# Side-chain changes in a nanobody against a PadR family regulator

The target was a PadR family transcriptional regulator from Bacillota, one of a group of bacterial DNA-binding proteins. The site combined a helical surface bearing aromatic and aliphatic side chains with a strand and adjoining loop rich in lysine and arginine.

Target sequence: MSIATYILYVLNYRLYCDLIILKIGDGLMSRSSNNFFRMEMLLLKIIEIGNGEYYGYKIVQQLQELSDDKIKLAEGVMYPILYRLLDKGYIIDEKRLVGKRKTRVYYKLEPKGKEYLNQLYIDYMDINTSIIKIMEAGNE

Starting nanobody sequence: QLQLVESGGGLVQAGGSMRLSCAASGSLTNYRGGWHRQAPGKQRELVAAINDGDALTDDSVKGRFTISRDNTKNTVYLQMNSLKVEDTAVYYCARLDLYRPGDLYWGQGTQVTVSS

Predicted starting complex, target first:
């Protein structure tokens, strides 16, 4: 898939497809500001569970179901994240024909992505442990 | 289900011009999509894309091809100028599904043949 195809794919849900976003490269793909965990951790895990059989909407559904509706993500927010994971080689995509003239994109975790997922989880557990220490400080 | 029908293809001499049309059976409101082409023995490649008035063209056709749309006619156009023999391909119109953005809908394609 050409870079132009990826950009069109990423910009499908919102008016992200302006030339300024393409020119600056990082505007939509900046680092997460959430210090508790990175959304990439959950997405990579769900993609691993799917083992090549999950497409974008299914990933959003699984995130919501597995978290008992506590974690919800709009597809428009998810696809820029998936684009970055594809660009870094953490996942791959596969287009499959699913109707007469309809293709659907499925995602699969790459070994490099599994290593990144493991590191993200370690980082999350470190922060979670620190938070627990604070919350329990001074308790009997 | 959305249907896309391409038209306007055919035979043209190198240096000539041609305009492709993509008629949609439904509204083009919030259209995300474009034109792709597939030359014999090659993979289908994106040629031009459009959203709410902004357009992107592949470098191989930059300055020669222009994508546009007419929402009142539910039609997307590809204006092709200064055509080269290497532009010979089947041209497909495509649209992304706004509710499931990982899905692309395709037309049947229209043959464009550029002769020297």
């Amino acid at each position: 898939m050409s870079i132009a195809t990826y950009i069109l794919y990423v910009l499908n849900y919102r008016l992200y497809c302006d030339l300024i976003i393409l020119k600056i490269g990082d505007g939509l793909m900046s680092r997460s500001s959430n210090n508790f965990f990175r959304m990439e951790m959950l997405l990579l895990k769900i993609i691993e569970i799917g083992n090549g059989e999950y497409y974008g909407y299914k990933i959003v559904q699984q995130l919501q179901e597995l978290s008992d509706d506590k974690i919800k993500l709009a597809e428009g927010v998810m696809y820029p994240i998936l684009y970055r994971l594809l660009d870094k080689g953490y996942i791959i995509d596969e287009k499959r024909l699913v109707g007469k003239r309809k293709t659907r994109v499925y995602y699969k975790l790459e070994p490099k992505g599994k290593e990144y997922l493991n590191q993200l989880y370690i980082d999350y557990m470190d922060i979670n442990t620190s938070i627990i220490k604070i919350m329990e400080a001074g308790n009997e | 289900q959305l249907q896309l029908v391409e038209s306007g293809g055919g035979l043209v001499q190198a240096g000539g011009s041609m305009r492709l049309s993509c008629a949609a059976s439904g509204s083009l409101t919030n259209y995300r999509g474009g034109w792709h082409r597939q030359a014999p023995g090659k993979q289908r490649e994106l040629v031009a894309a459009i959203n709410d008035g902004d357009a992107l063209t592949d470098d191989s056709v930059k300055g020669r091809f222009t994508i546009s749309r007419d929402n009142t006619k539910n039609t997307v156009y590809l204006q092709m100028n200064s055509l080269k023999v290497e532009d010979t391909a089947v041209y497909y119109c495509a649209r992304l599904d706004l509710y499931r953005p990982g899905d692309l809908y395709w037309g049947q394609g229209t043959q464009v043949t550029v002769s020297s």

Residues are numbered sequentially along each chain, without an antibody numbering scheme. All structures and effects on binding were computed with a model rather than measured. Each trial made one change to the best design so far and was ranked against it.

## CDR3 along the basic strand

Trial 1, Tyr105Gln in the binder's CDR3 loop, ranked worse than the starting design. The tyrosine had rested against target Lys102 and hydrogen-bonded to it. Glutamine can also form hydrogen bonds, but it offers no ring for the lysine's long chain to lie on. That may have mattered, although the variant could not be placed reliably on the target.

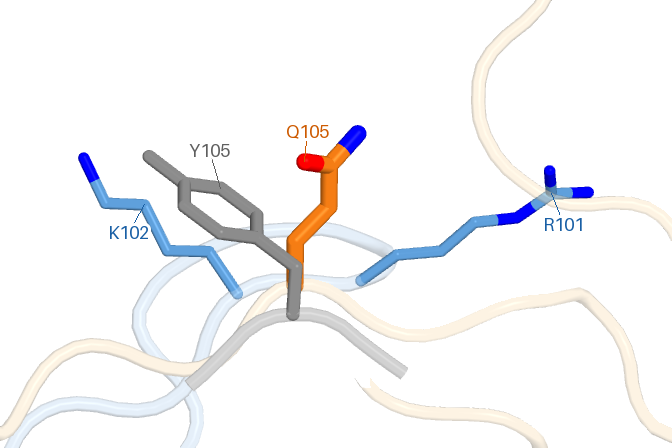
Tyr105Gln near target Arg101 and Lys102, with the old side chain in gray, the new one in orange and target residues in blue. Throughout, dashed lines are the polar contacts of just the one model drawn; the text follows the consensus of the predictions, so the two can differ.

In trial 2, Asp103Lys was expected to hurt binding. The aspartate had formed salt bridges with target Lys102 and Arg104. No dependable arrangement emerged for the variant, plausibly because reversing the charge turned attraction into repulsion.

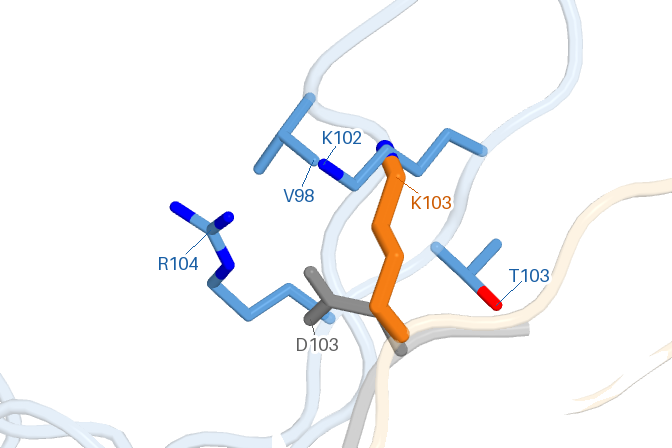
Asp103Lys laid onto the earlier design's pose, with target Lys102, Thr103 and Arg104.

## CDR2 and the end of CDR3

Trial 3 introduced Asn51Phe in CDR2 and ranked worse. The asparagine had no consistent contact with the target, and the position of the variant was uncertain, so the contacts did not explain the result.

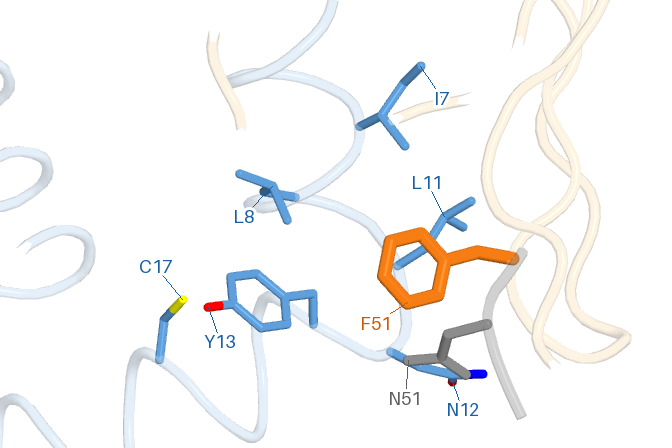
Asn51Phe with target Leu11, Asn12 and Tyr13.

Asn51Ile, in trial 4, also ranked worse and gave no trustworthy model of the complex. Both replacements put a larger, hydrophobic group in place of a small amide, suggesting that size or polarity mattered here.

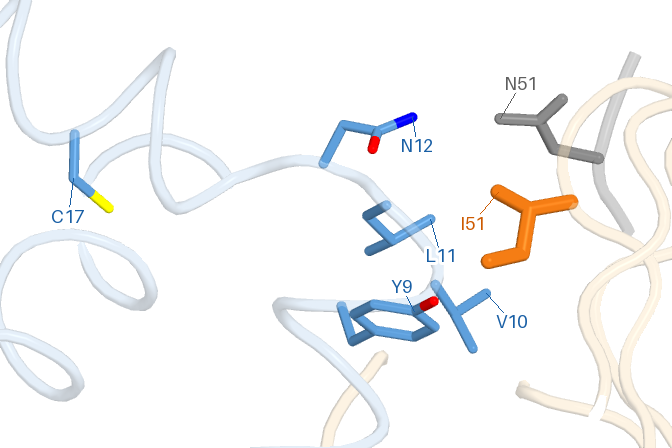
Asn51Ile with target Tyr9, Val10, Leu11 and Asn12.

Back in CDR3, trial 5 made Tyr105Asp, which was expected to hurt. An acid might seem a natural partner for target Lys102, but the change removed the ring that had touched it, and the binder's placement became unclear. Taken with the glutamine result, this suggested that the aromatic surface was worth more than polarity or charge alone.

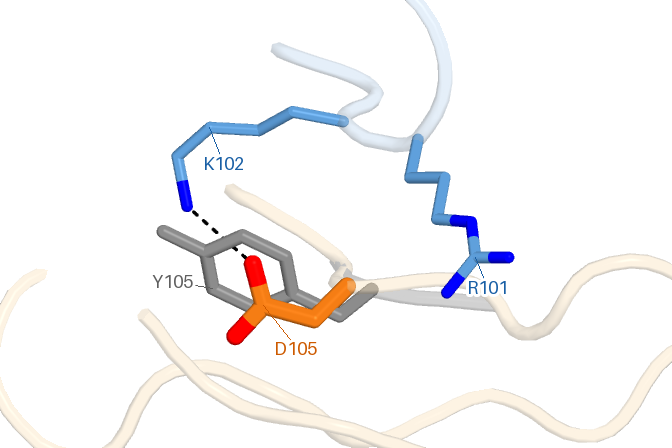
Tyr105Asp beside target Arg101 and Lys102.

With Leu56Val in CDR2, trial 6 ranked worse. Valine is shorter and branches closer to the backbone. The leucine had not consistently touched the target, however, and the variant had no reliable orientation, leaving the cause open.

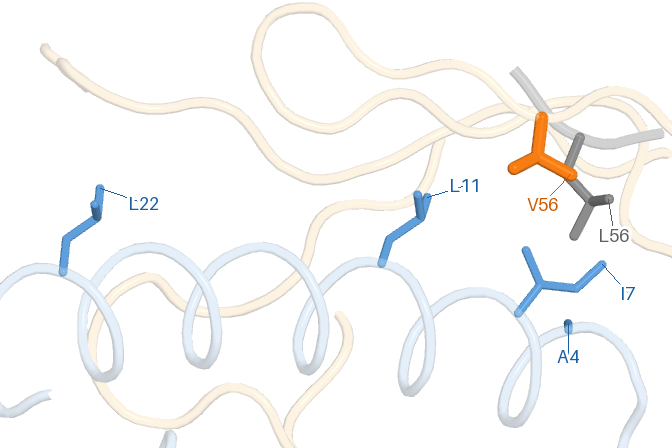
Leu56Val with target Ala4, Ile7, Leu11 and Leu22.

## The middle of CDR3, near target Tyr57 and Tyr79

Trial 7, Arg100Trp, ranked worse. The arginine had leaned on target Tyr57 while sitting close to the like charge of target Arg104. Tryptophan removed that charge, yet the model could not settle on a complex. Its large, rigid double ring may have been hard to accommodate.

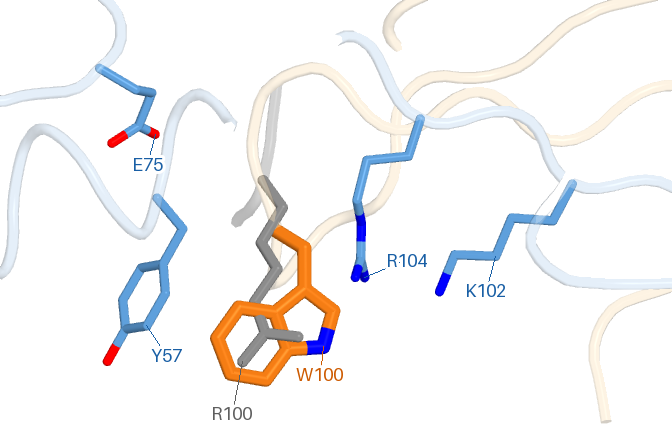
Arg100Trp among target Tyr57, Glu75, Lys102 and Arg104.

Trial 8, Arg100His, ranked better. Histidine kept the contact with target Tyr57 and added a hydrogen bond to target Glu75. Being compact and mostly neutral, it probably also eased repulsion from target Arg104.

The change was carried forward, and the binder's position shifted with it. In this new best design so far, binder Leu96 lay against target Tyr6 and Val10, and binder Pro101 against target Leu11 and Tyr79. Both had previously touched target Asn12.

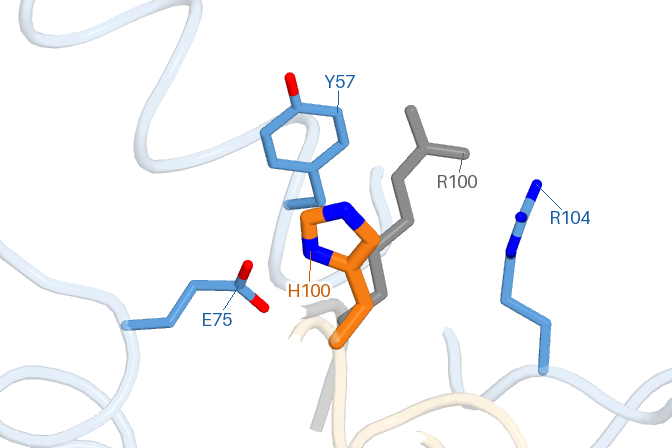
Arg100His with target Tyr57, Glu75 and Arg104.

His100Lys, in trial 9, ranked far worse than the histidine design. It removed the ring that had engaged target Tyr57 and Glu75, and no convincing fit was found. Restoring a long, positively charged side chain near target Arg104 was a likely cause.

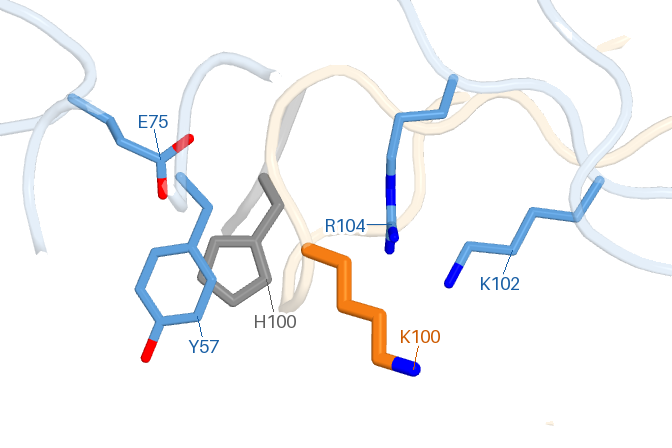
His100Lys laid onto the earlier design's pose, with target Tyr57, Glu75 and Arg104.

In trial 10, Gly102Tyr was expected to hurt binding greatly. The glycine's backbone had hydrogen-bonded to target Tyr79 and to the backbone of target Val105. Glycine permits close approach and unusual backbone angles, either of which a bulky ring could have prevented, though the variant's geometry was too uncertain to tell.

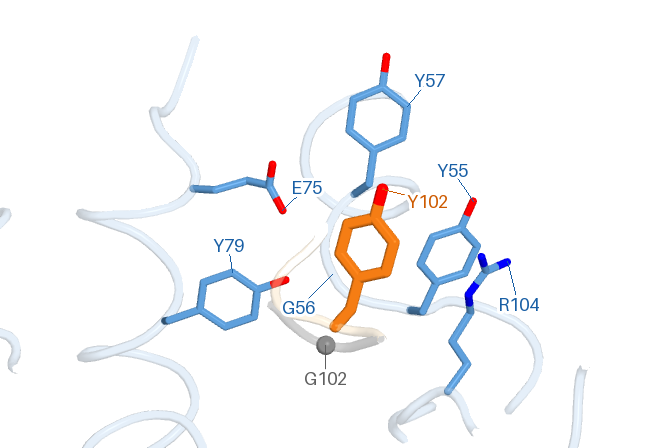
Gly102Tyr with target Tyr57, Glu75, Tyr79 and Arg104.

## CDR2 at the target's N-terminal helix

Trial 11 made Leu56Trp and ranked worse. Since the shift, the leucine had touched target Met1 and Tyr9, with a hydrogen bond from its backbone to Tyr9. Tryptophan still touched both residues but lost that bond, perhaps because making room for the ring displaced the backbone.

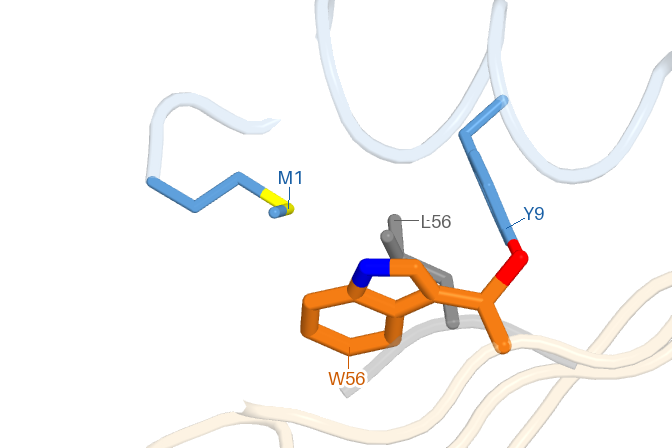
Leu56Trp beside target Met1 and Tyr9.

## CDR3 between the helices and the strand

His100Ile, in trial 12, left the ranking about the same and was not kept. Isoleucine met target Tyr55 in place of Tyr57 and Glu75. Elsewhere, binder Asp97 gained packing and a salt bridge with target Lys102, while binder Pro101 lost touch with target Tyr79. The gains and losses apparently balanced, so the hydrogen bond to Glu75 was not the only route to a comparable design.

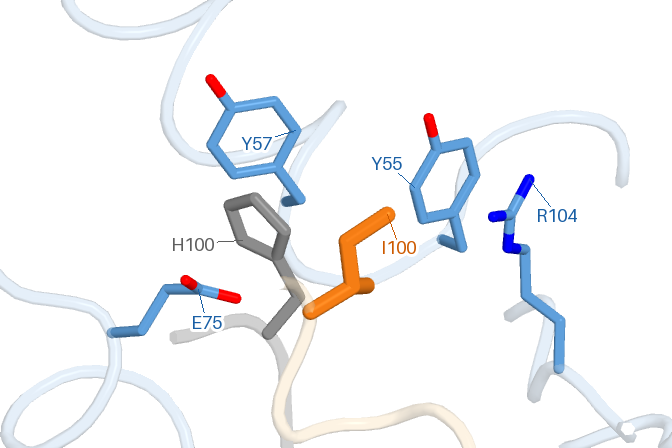
His100Ile with target Tyr55, Tyr57, Glu75 and Arg104.

Trial 13, Gly102Met, ranked worse. Methionine reached target Ala4, Ile7, Leu8 and Tyr79, but the glycine's backbone hydrogen bonds disappeared, and binder Trp106 no longer rested on target Arg101. The added hydrophobic contact seemed too little to repay a poorer fit along the strand.

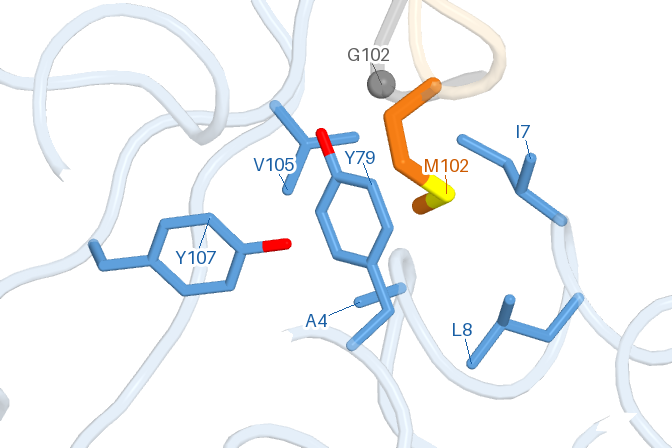
Gly102Met among target Ala4, Ile7, Leu8, Tyr79 and Val105.

The change in trial 14, Pro101Gly, was expected to hurt. Proline had fitted against target Leu11 and Tyr79, whereas the glycine variant had no well-defined placement. Removing the ring probably cost both nonpolar surface and the stiffness that helped shape the loop.

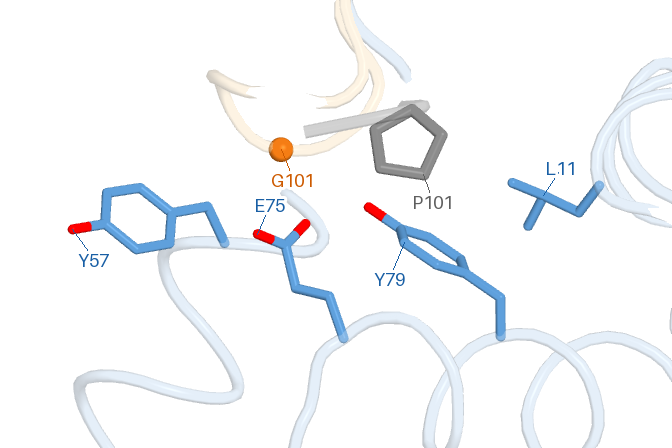
Pro101Gly laid onto the earlier design's pose, with target Leu11, Tyr57 and Tyr79.

Asp103Gly ranked far worse in trial 15. It deleted the carboxylate that had paired with target Lys102 and Arg104, and the complex could not be modelled with confidence. Unlike the earlier lysine, glycine added no repulsion, suggesting that the salt bridges themselves were valuable, though extra loop flexibility may also have contributed.

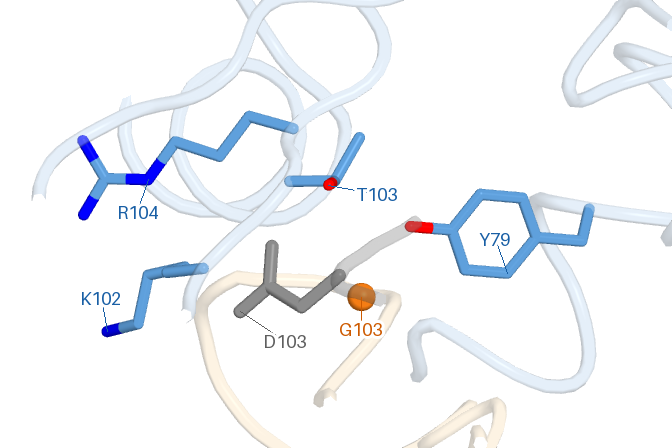
Asp103Gly with target Tyr79, Lys102 and Arg104.

## Around target Tyr6 and Val10

Trial 16 placed Leu96Phe in CDR3 and ranked about level with the best design so far. Phenylalanine retained the leucine's contacts with target Tyr6 and Val10 and also reached Ile7, while the binder shifted. This hydrophobic patch appeared to accept a larger side chain without rewarding it, and leucine stayed.

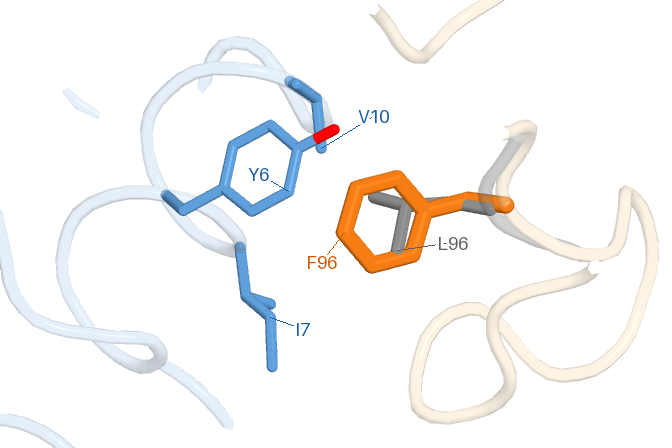
Leu96Phe with target Tyr6, Ile7 and Val10.

In trial 17, Arg32Gly in CDR1 was expected neither to help nor to hurt. The arginine had lain against target Val10 and hydrogen-bonded to its backbone. Glycine only grazed target Tyr6 and Val10, but binder Leu96 gained contact with target Ile7, which may have compensated. Arginine was retained.

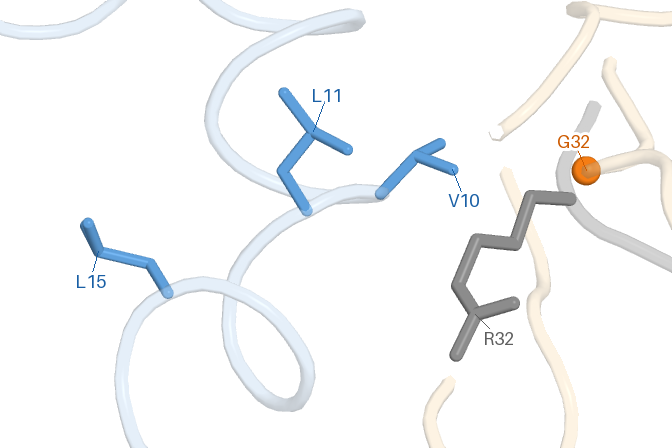
Arg32Gly with target Val10, Leu11 and Leu15.

Trial 18, Leu104Glu in CDR3, ranked far better. The leucine had touched target Tyr6 and made a backbone-to-backbone hydrogen bond with target Thr103. Glutamate preserved both interactions while adding a hydrogen bond to Tyr6 and a salt bridge with target Lys95. Binder Asn51 also came to rest against target Val10. Glutamate probably suited this spot because its carbon chain could still pack while its carboxylate reached polar partners that leucine could not use. The change was kept.

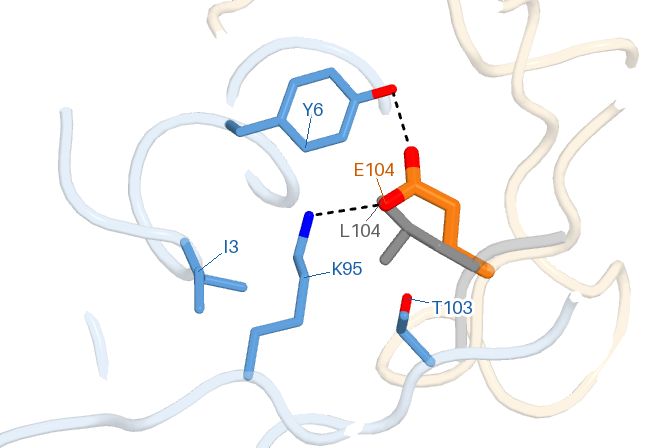
Leu104Glu with target Ile3, Tyr6, Lys95 and Thr103.

## The interface as a whole

The best design overall carried Arg100His and Leu104Glu. It ranked far better than the start, and its interface was predicted with moderate confidence.

Final sequence: QLQLVESGGGLVQAGGSMRLSCAASGSLTNYRGGWHRQAPGKQRELVAAINDGDALTDDSVKGRFTISRDNTKNTVYLQMNSLKVEDTAVYYCARLDLYHPGDEYWGQGTQVTVSS

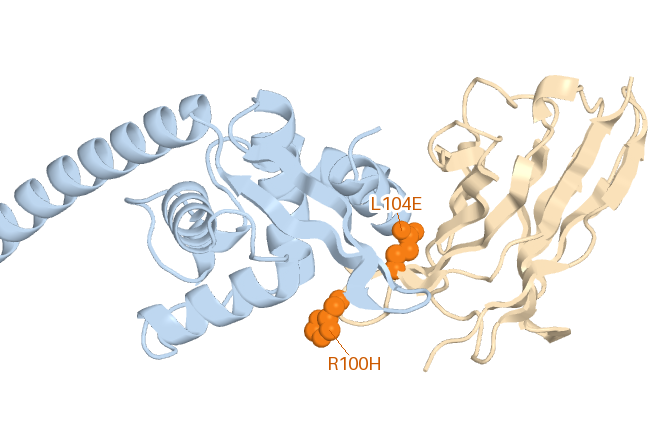
The whole final complex, with the target in pale blue, the binder in pale orange and the side chains from Arg100His and Leu104Glu as orange spheres.

The predictions favored a CDR3 that ran closely along the target's basic strand and loop, with the backbones of binder Gly102, Glu104 and Trp106 bonded to those of target Val105, Thr103 and Arg101. They favored acids at binder positions 103, facing target Lys102 and Arg104, and 104, facing target Lys95 and Tyr6. Placement mattered, since position 105 did better with tyrosine than with aspartate or glutamine. Earlier in the loop, the preference was for a medium-sized, largely uncharged residue at 100, either histidine or isoleucine, followed by proline and glycine.

Against the target's N-terminal helix, binder position 96 accepted leucine or phenylalanine, and framework residues His36 and Leu46, which were never varied, also met target Tyr6. Binder Asn51 and Leu56 ranked above the replacements tried, whereas the side chain of Arg32 appeared dispensable.

The predictions argued against positive charge at binder positions 100 and 103, tryptophan at 100, a bulky side chain at 102, and removal of the proline at 101, the acid at 103 or the ring at 105. Overall, they favored side chains that met a nearby polar partner while leaving the backbone hydrogen bonds intact.